# Tuning a helical minibinder against a DUF1573 protein

The target, a bacterial DUF1573 domain-containing protein, offers a surface of threonine-rich β-strands bordered by loops with charged side chains. A 91-residue minibinder lays two helices across it.

Target sequence: MKSIMTMFVIASLAFSASAQDAKKTEKGKKQPTEKAAKSQKQTQPITFKTLVIDRPNIAYGADETFTFEFKNTGKTPIIISNVQTSCGCTTADKPSEPVQPGKSSKISVKYDTKRVGDFTKTITVTTNVGDPVVLTIKGKVAPDGGSTAPTAPAH

Starting binder: SEQMERMLRRMLRMQFQLMQRLDQQSNRNTDRANEMQEKMKEAGSEEARERFRRLYRRFDRASKRLVRQMDEVIEVMNLILYLLNLLKQLQ

In silico complex, binder last:
Amino acid sequence: MKSIMTMFVIASLAFSASAQDAKKTEKGKKQPTEKAAKSQKQTQPITFKTLVIDRPNIAYGADETFTFEFKNTGKTPIIISNVQTSCGCTTADKPSEPVQPGKSSKISVKYDTKRVGDFTKTITVTTNVGDPVVLTIKGKVAPDGGSTAPTAPAH
Amino acid sequence: SEQMERMLRRMLRMQFQLMQRLDQQSNRNTDRANEMQEKMKEAGSEEARERFRRLYRRFDRASKRLVRQMDEVIEVMNLILYLLNLLKQLQ
């Protein structure tokens, strides 16, 4: 709480300070963050279709696999050296061979769906081409024998 | 710039450690809630079943609160990673 809240506020102020150079003028330096976002593709050699998969209605005991597709948008082969899950209730598979430029691959994640209730889990992907990528799976597993959320349990 | 990068990477490591602690607490509350559901099924009286139901709600609420806190940590981690990417573009 202390460090997270402080850093979050500081990061926001630093971002605002950069925007302070922008005036009401419609041209010039007033939107540096928008241009940086649009050029993001050229500086990220591993590109995931999505970083978050949310499944709010998982049946008890279902065989749920969360598939994160990515493409090598860089110029060198991508090696995924490590895939670390936040707990043992989550397992992940990674490609064993390098992913060549222009090619796509996937990381498959399984969650223990006998664990009833809400969850959020992270998968940290370490590569040879950049900073770690954080993937997130989240959702809710229904109670055993009950997938109808609005029905009160019978006494 | 290099000092900023080192600071951001240290903060990111702290977020990973915080996430692991929140995940362990969330798992414990989820396990307790699931245990209470099983005890409700085996309860021999309505009084016992209601007592387990109260405990279930308590652990379930704690689990949901922890999941929300984990969502906030993930947002901070993604912001840090975004800032690290911007620093690379300036080099």

All structures and binding outcomes here are computed predictions, not lab measurements. Each mutant is built on the current lead, the best design so far.

## L79V

Would L79V be a step backward? Yes, predicted binding falls sharply. Binder L79, in helix 2, has no stable target contact, and the smaller valine only grazes target V9. The binder shifts, losing its N34 hydrogen bond to target V116 and its M77 packing on target V134. Valine's weaker preference for helices may contribute.

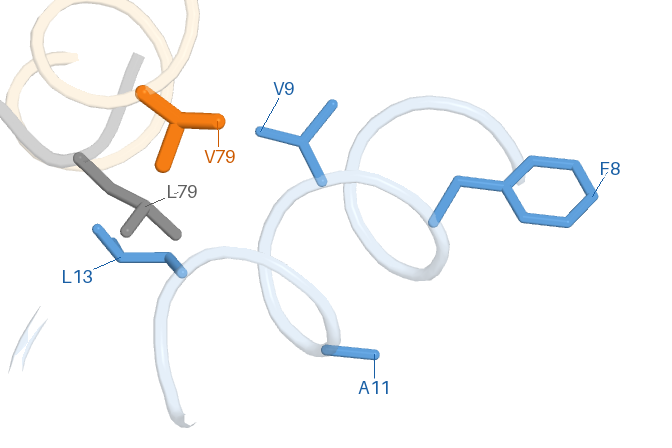
L79V near target F8, V9, A11 and L13, with the old side chain gray, the new one orange and target residues blue. The close-ups each come from a single predicted structure, whose polar contacts are dashed; a bond that most other predictions lack is treated as absent in the text.

## N27E, I74F and K88R

How does N27E/I74F/K88R stack up against the current lead? Far behind, by prediction. In the lead, binder N27 hydrogen-bonds to target R115 and K121, I74 rests on target T122, and K88 pairs with target D131. The mutant cannot be placed reliably, and no single change can be blamed.

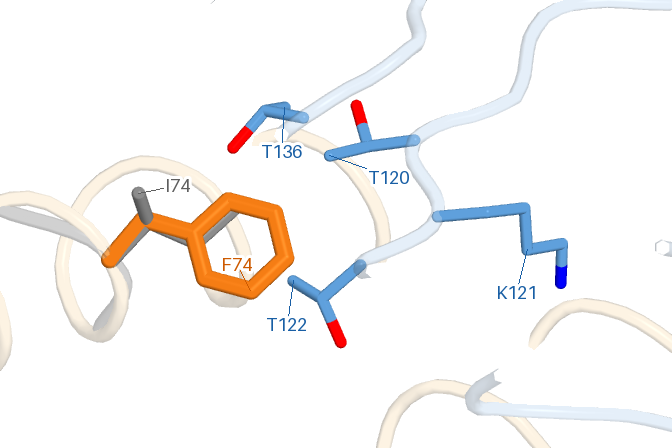
I74F overlaid on the earlier pose, near target T120, K121, T122 and T136.

## V76M

Is V76M expected to keep, gain or lose binding? It is likely to gain, and becomes the current lead. Binder V76, in helix 2, has no regular partner, whereas methionine lies against target K2 in a shifted pose. Its longer, flexible side chain may supply the reach.

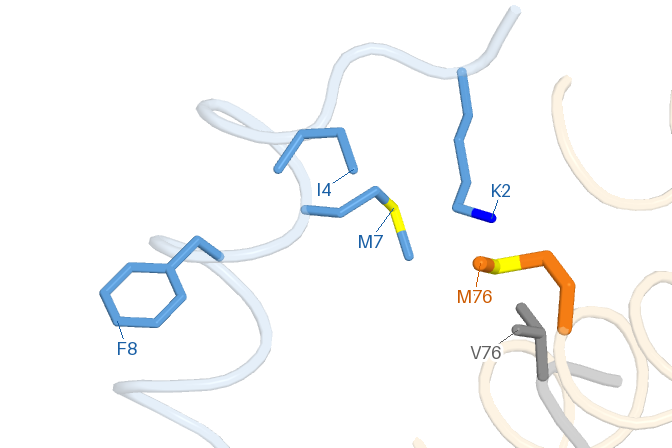
V76M near target K2, I4, M7 and F8.

## M19S, D23Q and K41L

Would M19S/D23Q/K41L set the binder back? Yes, modelled binding is much worse, with no dependable pose. In helix 1, serine shortens the side chain that covers target T122, glutamine removes the charge paired with target K121, and leucine replaces a lysine brushing target D144. Any of these could matter.

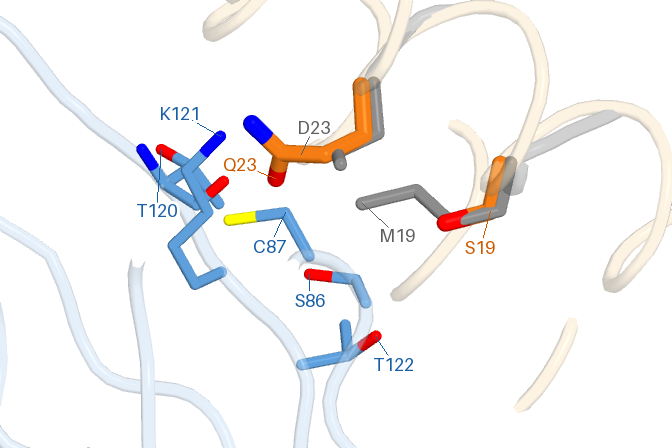
D23Q and M19S on the earlier pose, near target S86, K121 and T122.

## N27L, N34W and K64N

Where does N27L/N34W/K64N stand against the current lead? Far behind in predicted binding, and its placement is uncertain. Two helix 1 asparagines that hydrogen-bond to target R115, K121 and V116 become larger and greasier, plausibly a poor match for those polar partners. Binder K64, which leans on target D118, is also replaced.

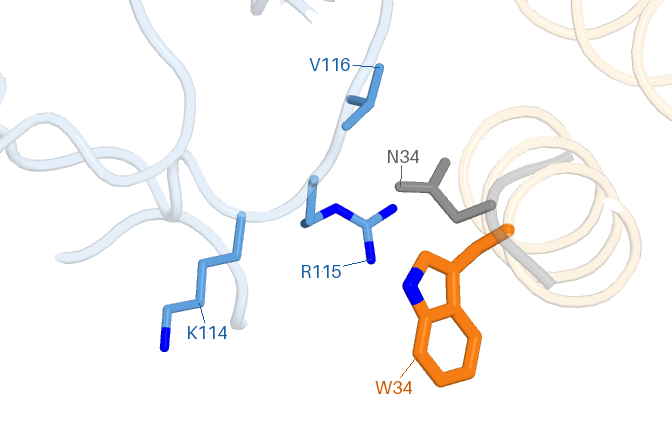
N34W on the earlier pose, beside target K114, R115 and V116.

## A62E

Should A62E keep, gain or lose binding? A gain is predicted, and the change joins V76M in the lead. Neither residue at this helix 2 position holds onto the target, so the effect seems indirect. As the pose shifts, binder T30 meets target R115, N34 bonds to the backbone of target K114, and Q37 reaches target P143. Binder K64 loses its packing on target D118, and D71 its hydrogen bond to target T120.

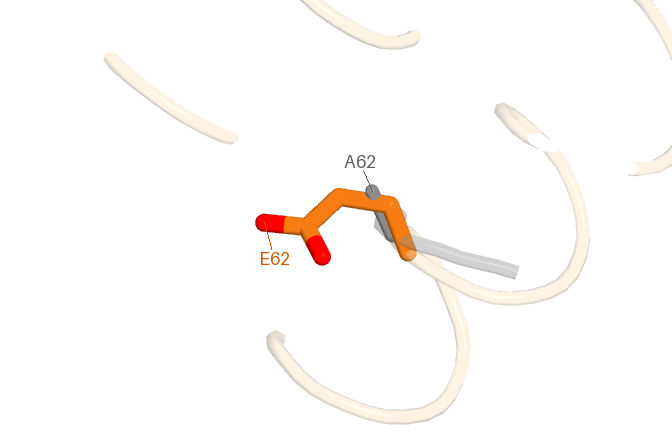
A62E in the new pose, with no target residue near enough to draw.

## V67T

Is V67T a step backward? Yes, predicted binding worsens. Binder V67, in helix 2, nestles against target D118 and F119, while threonine only skims target D118 and T120. The two are similar in size, which suggests this spot prefers a methyl group to a hydroxyl.

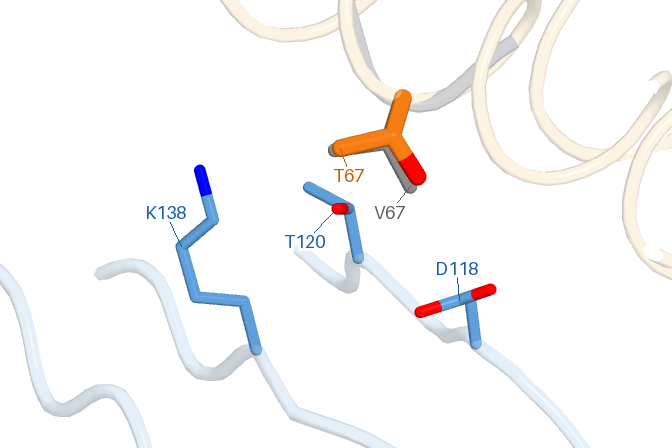
V67T near target D118, T120 and K138.

## D71E

How does D71E compare with the current lead? It trails in computed binding. The salt bridge from helix 2 to target K138 survives, but binder N34 and Q37 lose hydrogen bonds to the backbone of target K114 and D144. The longer acid may nudge the binder out of position.

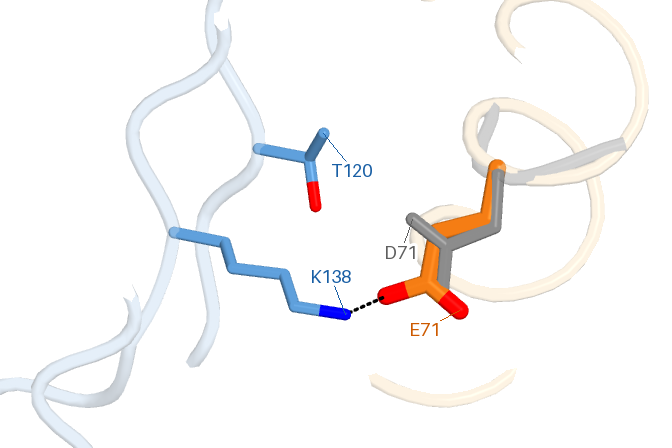
D71E beside target T120 and K138.

## Q37R, R53D and N78D

Will Q37R/R53D/N78D keep, gain or lose binding? A loss is expected. In helix 1, R37 still meets target P143 but lacks glutamine's packing and hydrogen bond with target D144. In helix 2, D78 gives up a light touch on target V134, and position 53 has no partner either way. Their separate effects are unknown.

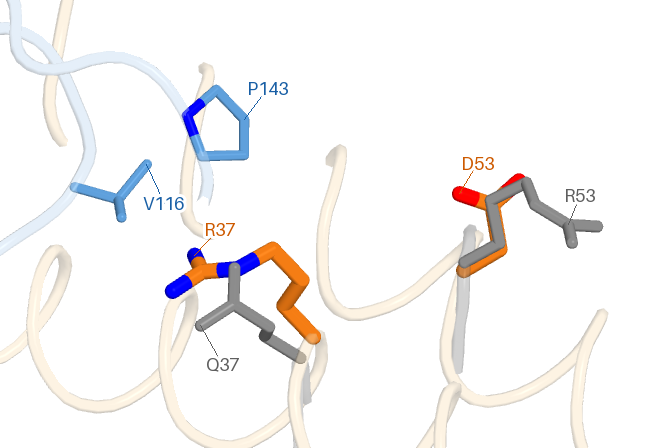
Q37R and R53D, with target V116 and P143.

## T30E

Would T30E cost the binder ground? Yes, a great deal in the prediction, and no reliable pose emerges. Binder T30, in helix 1, sits against target R115. An acid looks like a natural partner, but binder D31 already pairs with that arginine, and glutamate may be too long to fit.

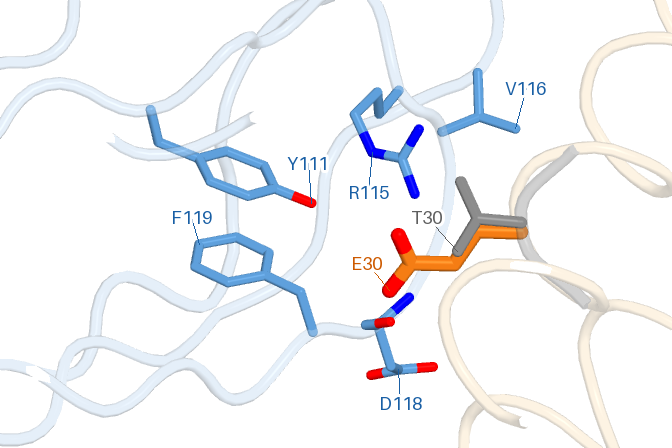
T30E on the earlier pose, near target Y111, R115, V116 and D118.

## T30Q

How does T30Q fare against the current lead? Its modelled binding is far weaker. Glutamine bonds to the backbone of target V116, but the packing on target R115 disappears, as does binder N27's hydrogen bond to it. Since both neutral and acidic replacements suffer, size is a likelier cause than charge.

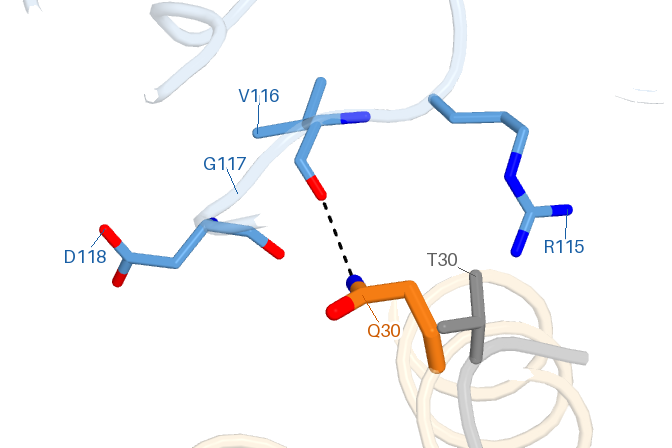
T30Q near target R115, V116, G117 and D118.

## R9A

Is R9A likely to keep, gain or lose binding? The prediction is a loss. Binder R9, early in helix 1, forms a salt bridge with target D131. Alanine has neither the charge nor the reach, so this end probably loses an anchor.

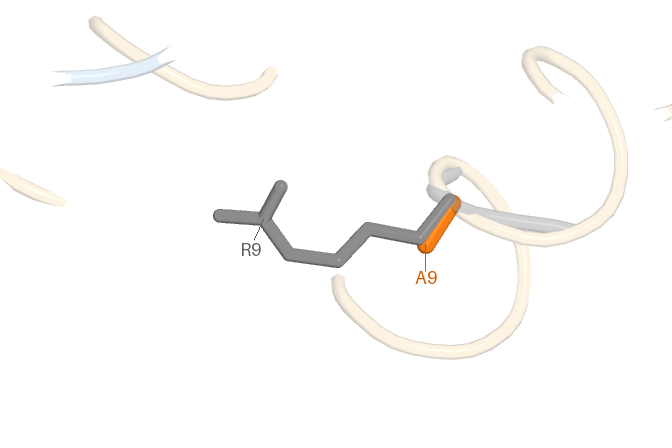
R9A in the new pose, with no target residue within drawing range.

## R53E, V67T and M77I

Would R53E/V67T/M77I be a setback? Yes, predicted binding drops steeply. Along helix 2, position 53 remains without a partner, T67 trades valine's packing for faint contact with target F119 and T120, and I77 just reaches target V134. V67T is unfavorable alone, and the other changes appear to add to the cost.

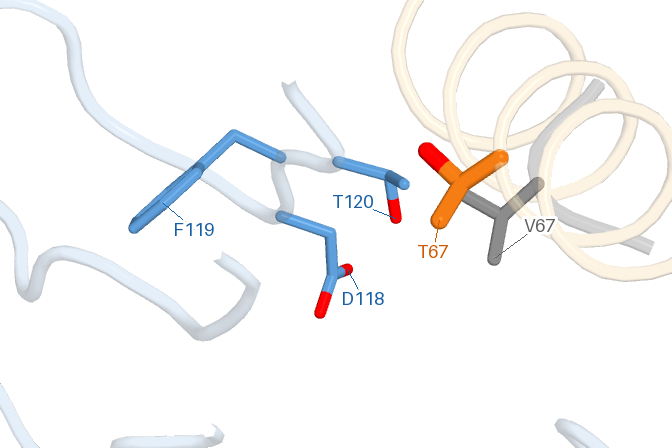
V67T beside target D118, F119 and T120.

## F16G, E50L and M70Q

How does F16G/E50L/M70Q measure up to the current lead? It falls behind in predicted binding. Glycine removes the ring resting on target V134 and may loosen helix 1. In helix 2, Q70 keeps methionine's contact with target T120 and adds a bond to its backbone, while position 50 stays unengaged. F16G is a plausible cause, but is not tested alone.

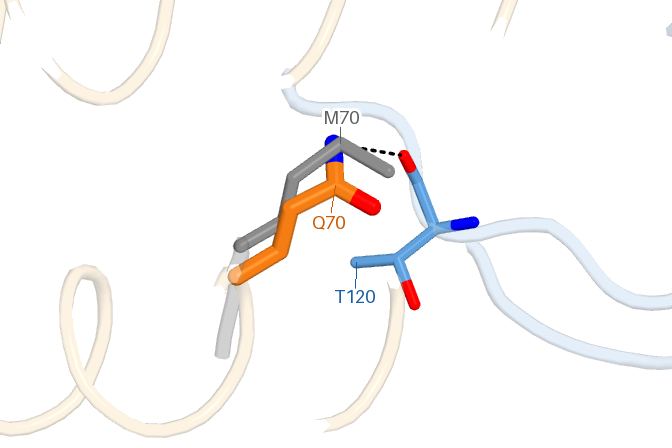
M70Q beside target T120.

## D31E, K41R and L81Q

Does D31E/K41R/L81Q stand to keep, gain or lose binding? A large loss is predicted, with no trustworthy pose. In the lead, binder D31 and K41 form salt bridges with target R115 and D144, and L81 skirts target D131, P132 and V134. Charges are preserved, so altered geometry or the added polarity at 81 may be responsible.

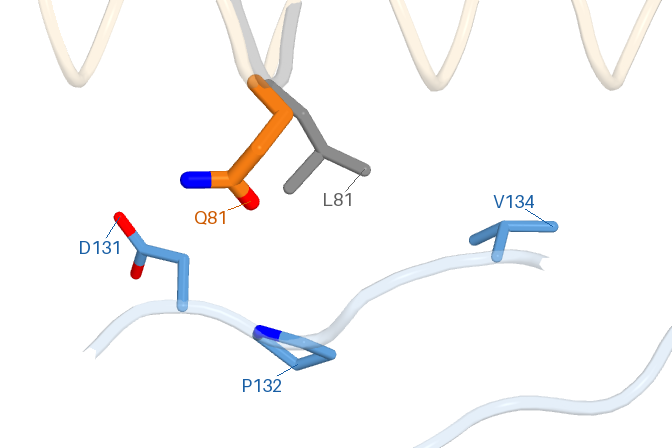
L81Q on the earlier pose, near target D131, P132 and V134.

## L55F, M76V and N78Q

Would L55F/M76V/N78Q be a step backward? No, it is a predicted step forward, and all three helix 2 changes are kept. Where binder N78 only grazes target V134, the longer glutamine hydrogen-bonds to its backbone. That may explain the gain, though no mutant isolates it. Positions 55 and 76 lack lasting target contacts before and after, M76 having already left target K2. Binder I74 loses contact with target T136.

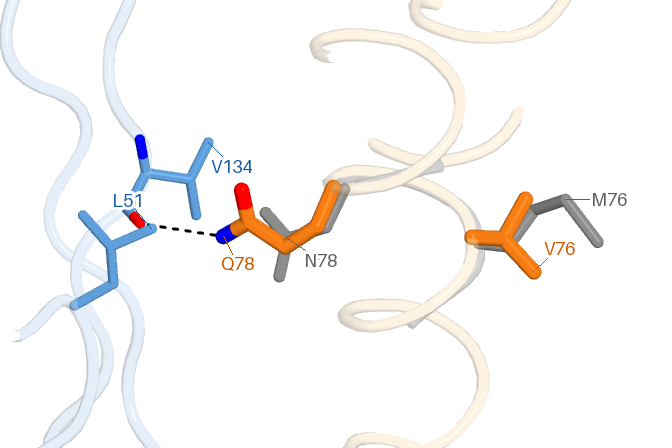
N78Q and M76V, with target L51 and V134.

## What this target wants

The best design carries L55F, A62E and N78Q, with position 76 back to valine. Its predicted binding is far better than the starting binder's, and its modelled interface is confident.

Final binder: SEQMERMLRRMLRMQFQLMQRLDQQSNRNTDRANEMQEKMKEAGSEEARERFRRFYRRFDRESKRLVRQMDEVIEVMQLILYLLNLLKQLQ

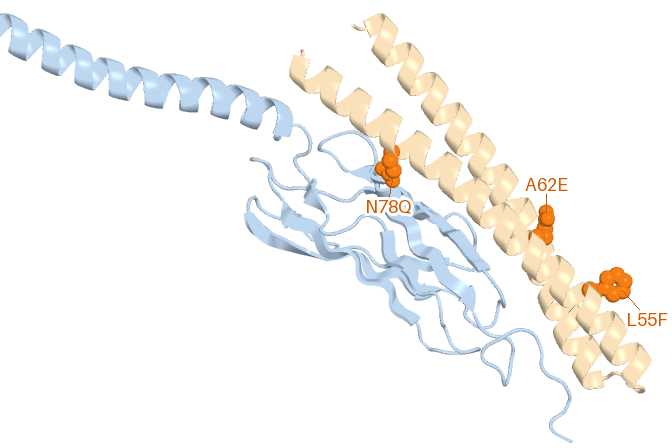
The final complex, with the target pale blue, the binder pale orange and side chains that differ from the start as orange spheres.

On helix 1, the predictions favor complementary charges: binder R9, D23, D31 and K41 pair with target D131, K121, R115 and D144, respectively. They also favor a compact T30 against target R115, and amides at binder N27, N34 and Q37 to hydrogen-bond with the target's loops.

Over the strands, the favored design uses nonpolar side chains: binder F16 on target T124 and V134, V67 on target F119, M70 on target T120, and I74 on target T122. Alongside them, the binder's short acid D71 pairs with target K138, and Q78 reaches the backbone of target V134. Among these positions, the evidence is cleanest for 9, 30, 67 and 71, each changed alone.

The predictions argue against lengthening binder T30 or D71, making V67 polar, removing R9's side chain or putting valine at 79. Positions with no direct target contact deserve attention too, since a change such as A62E can alter how the whole binder sits.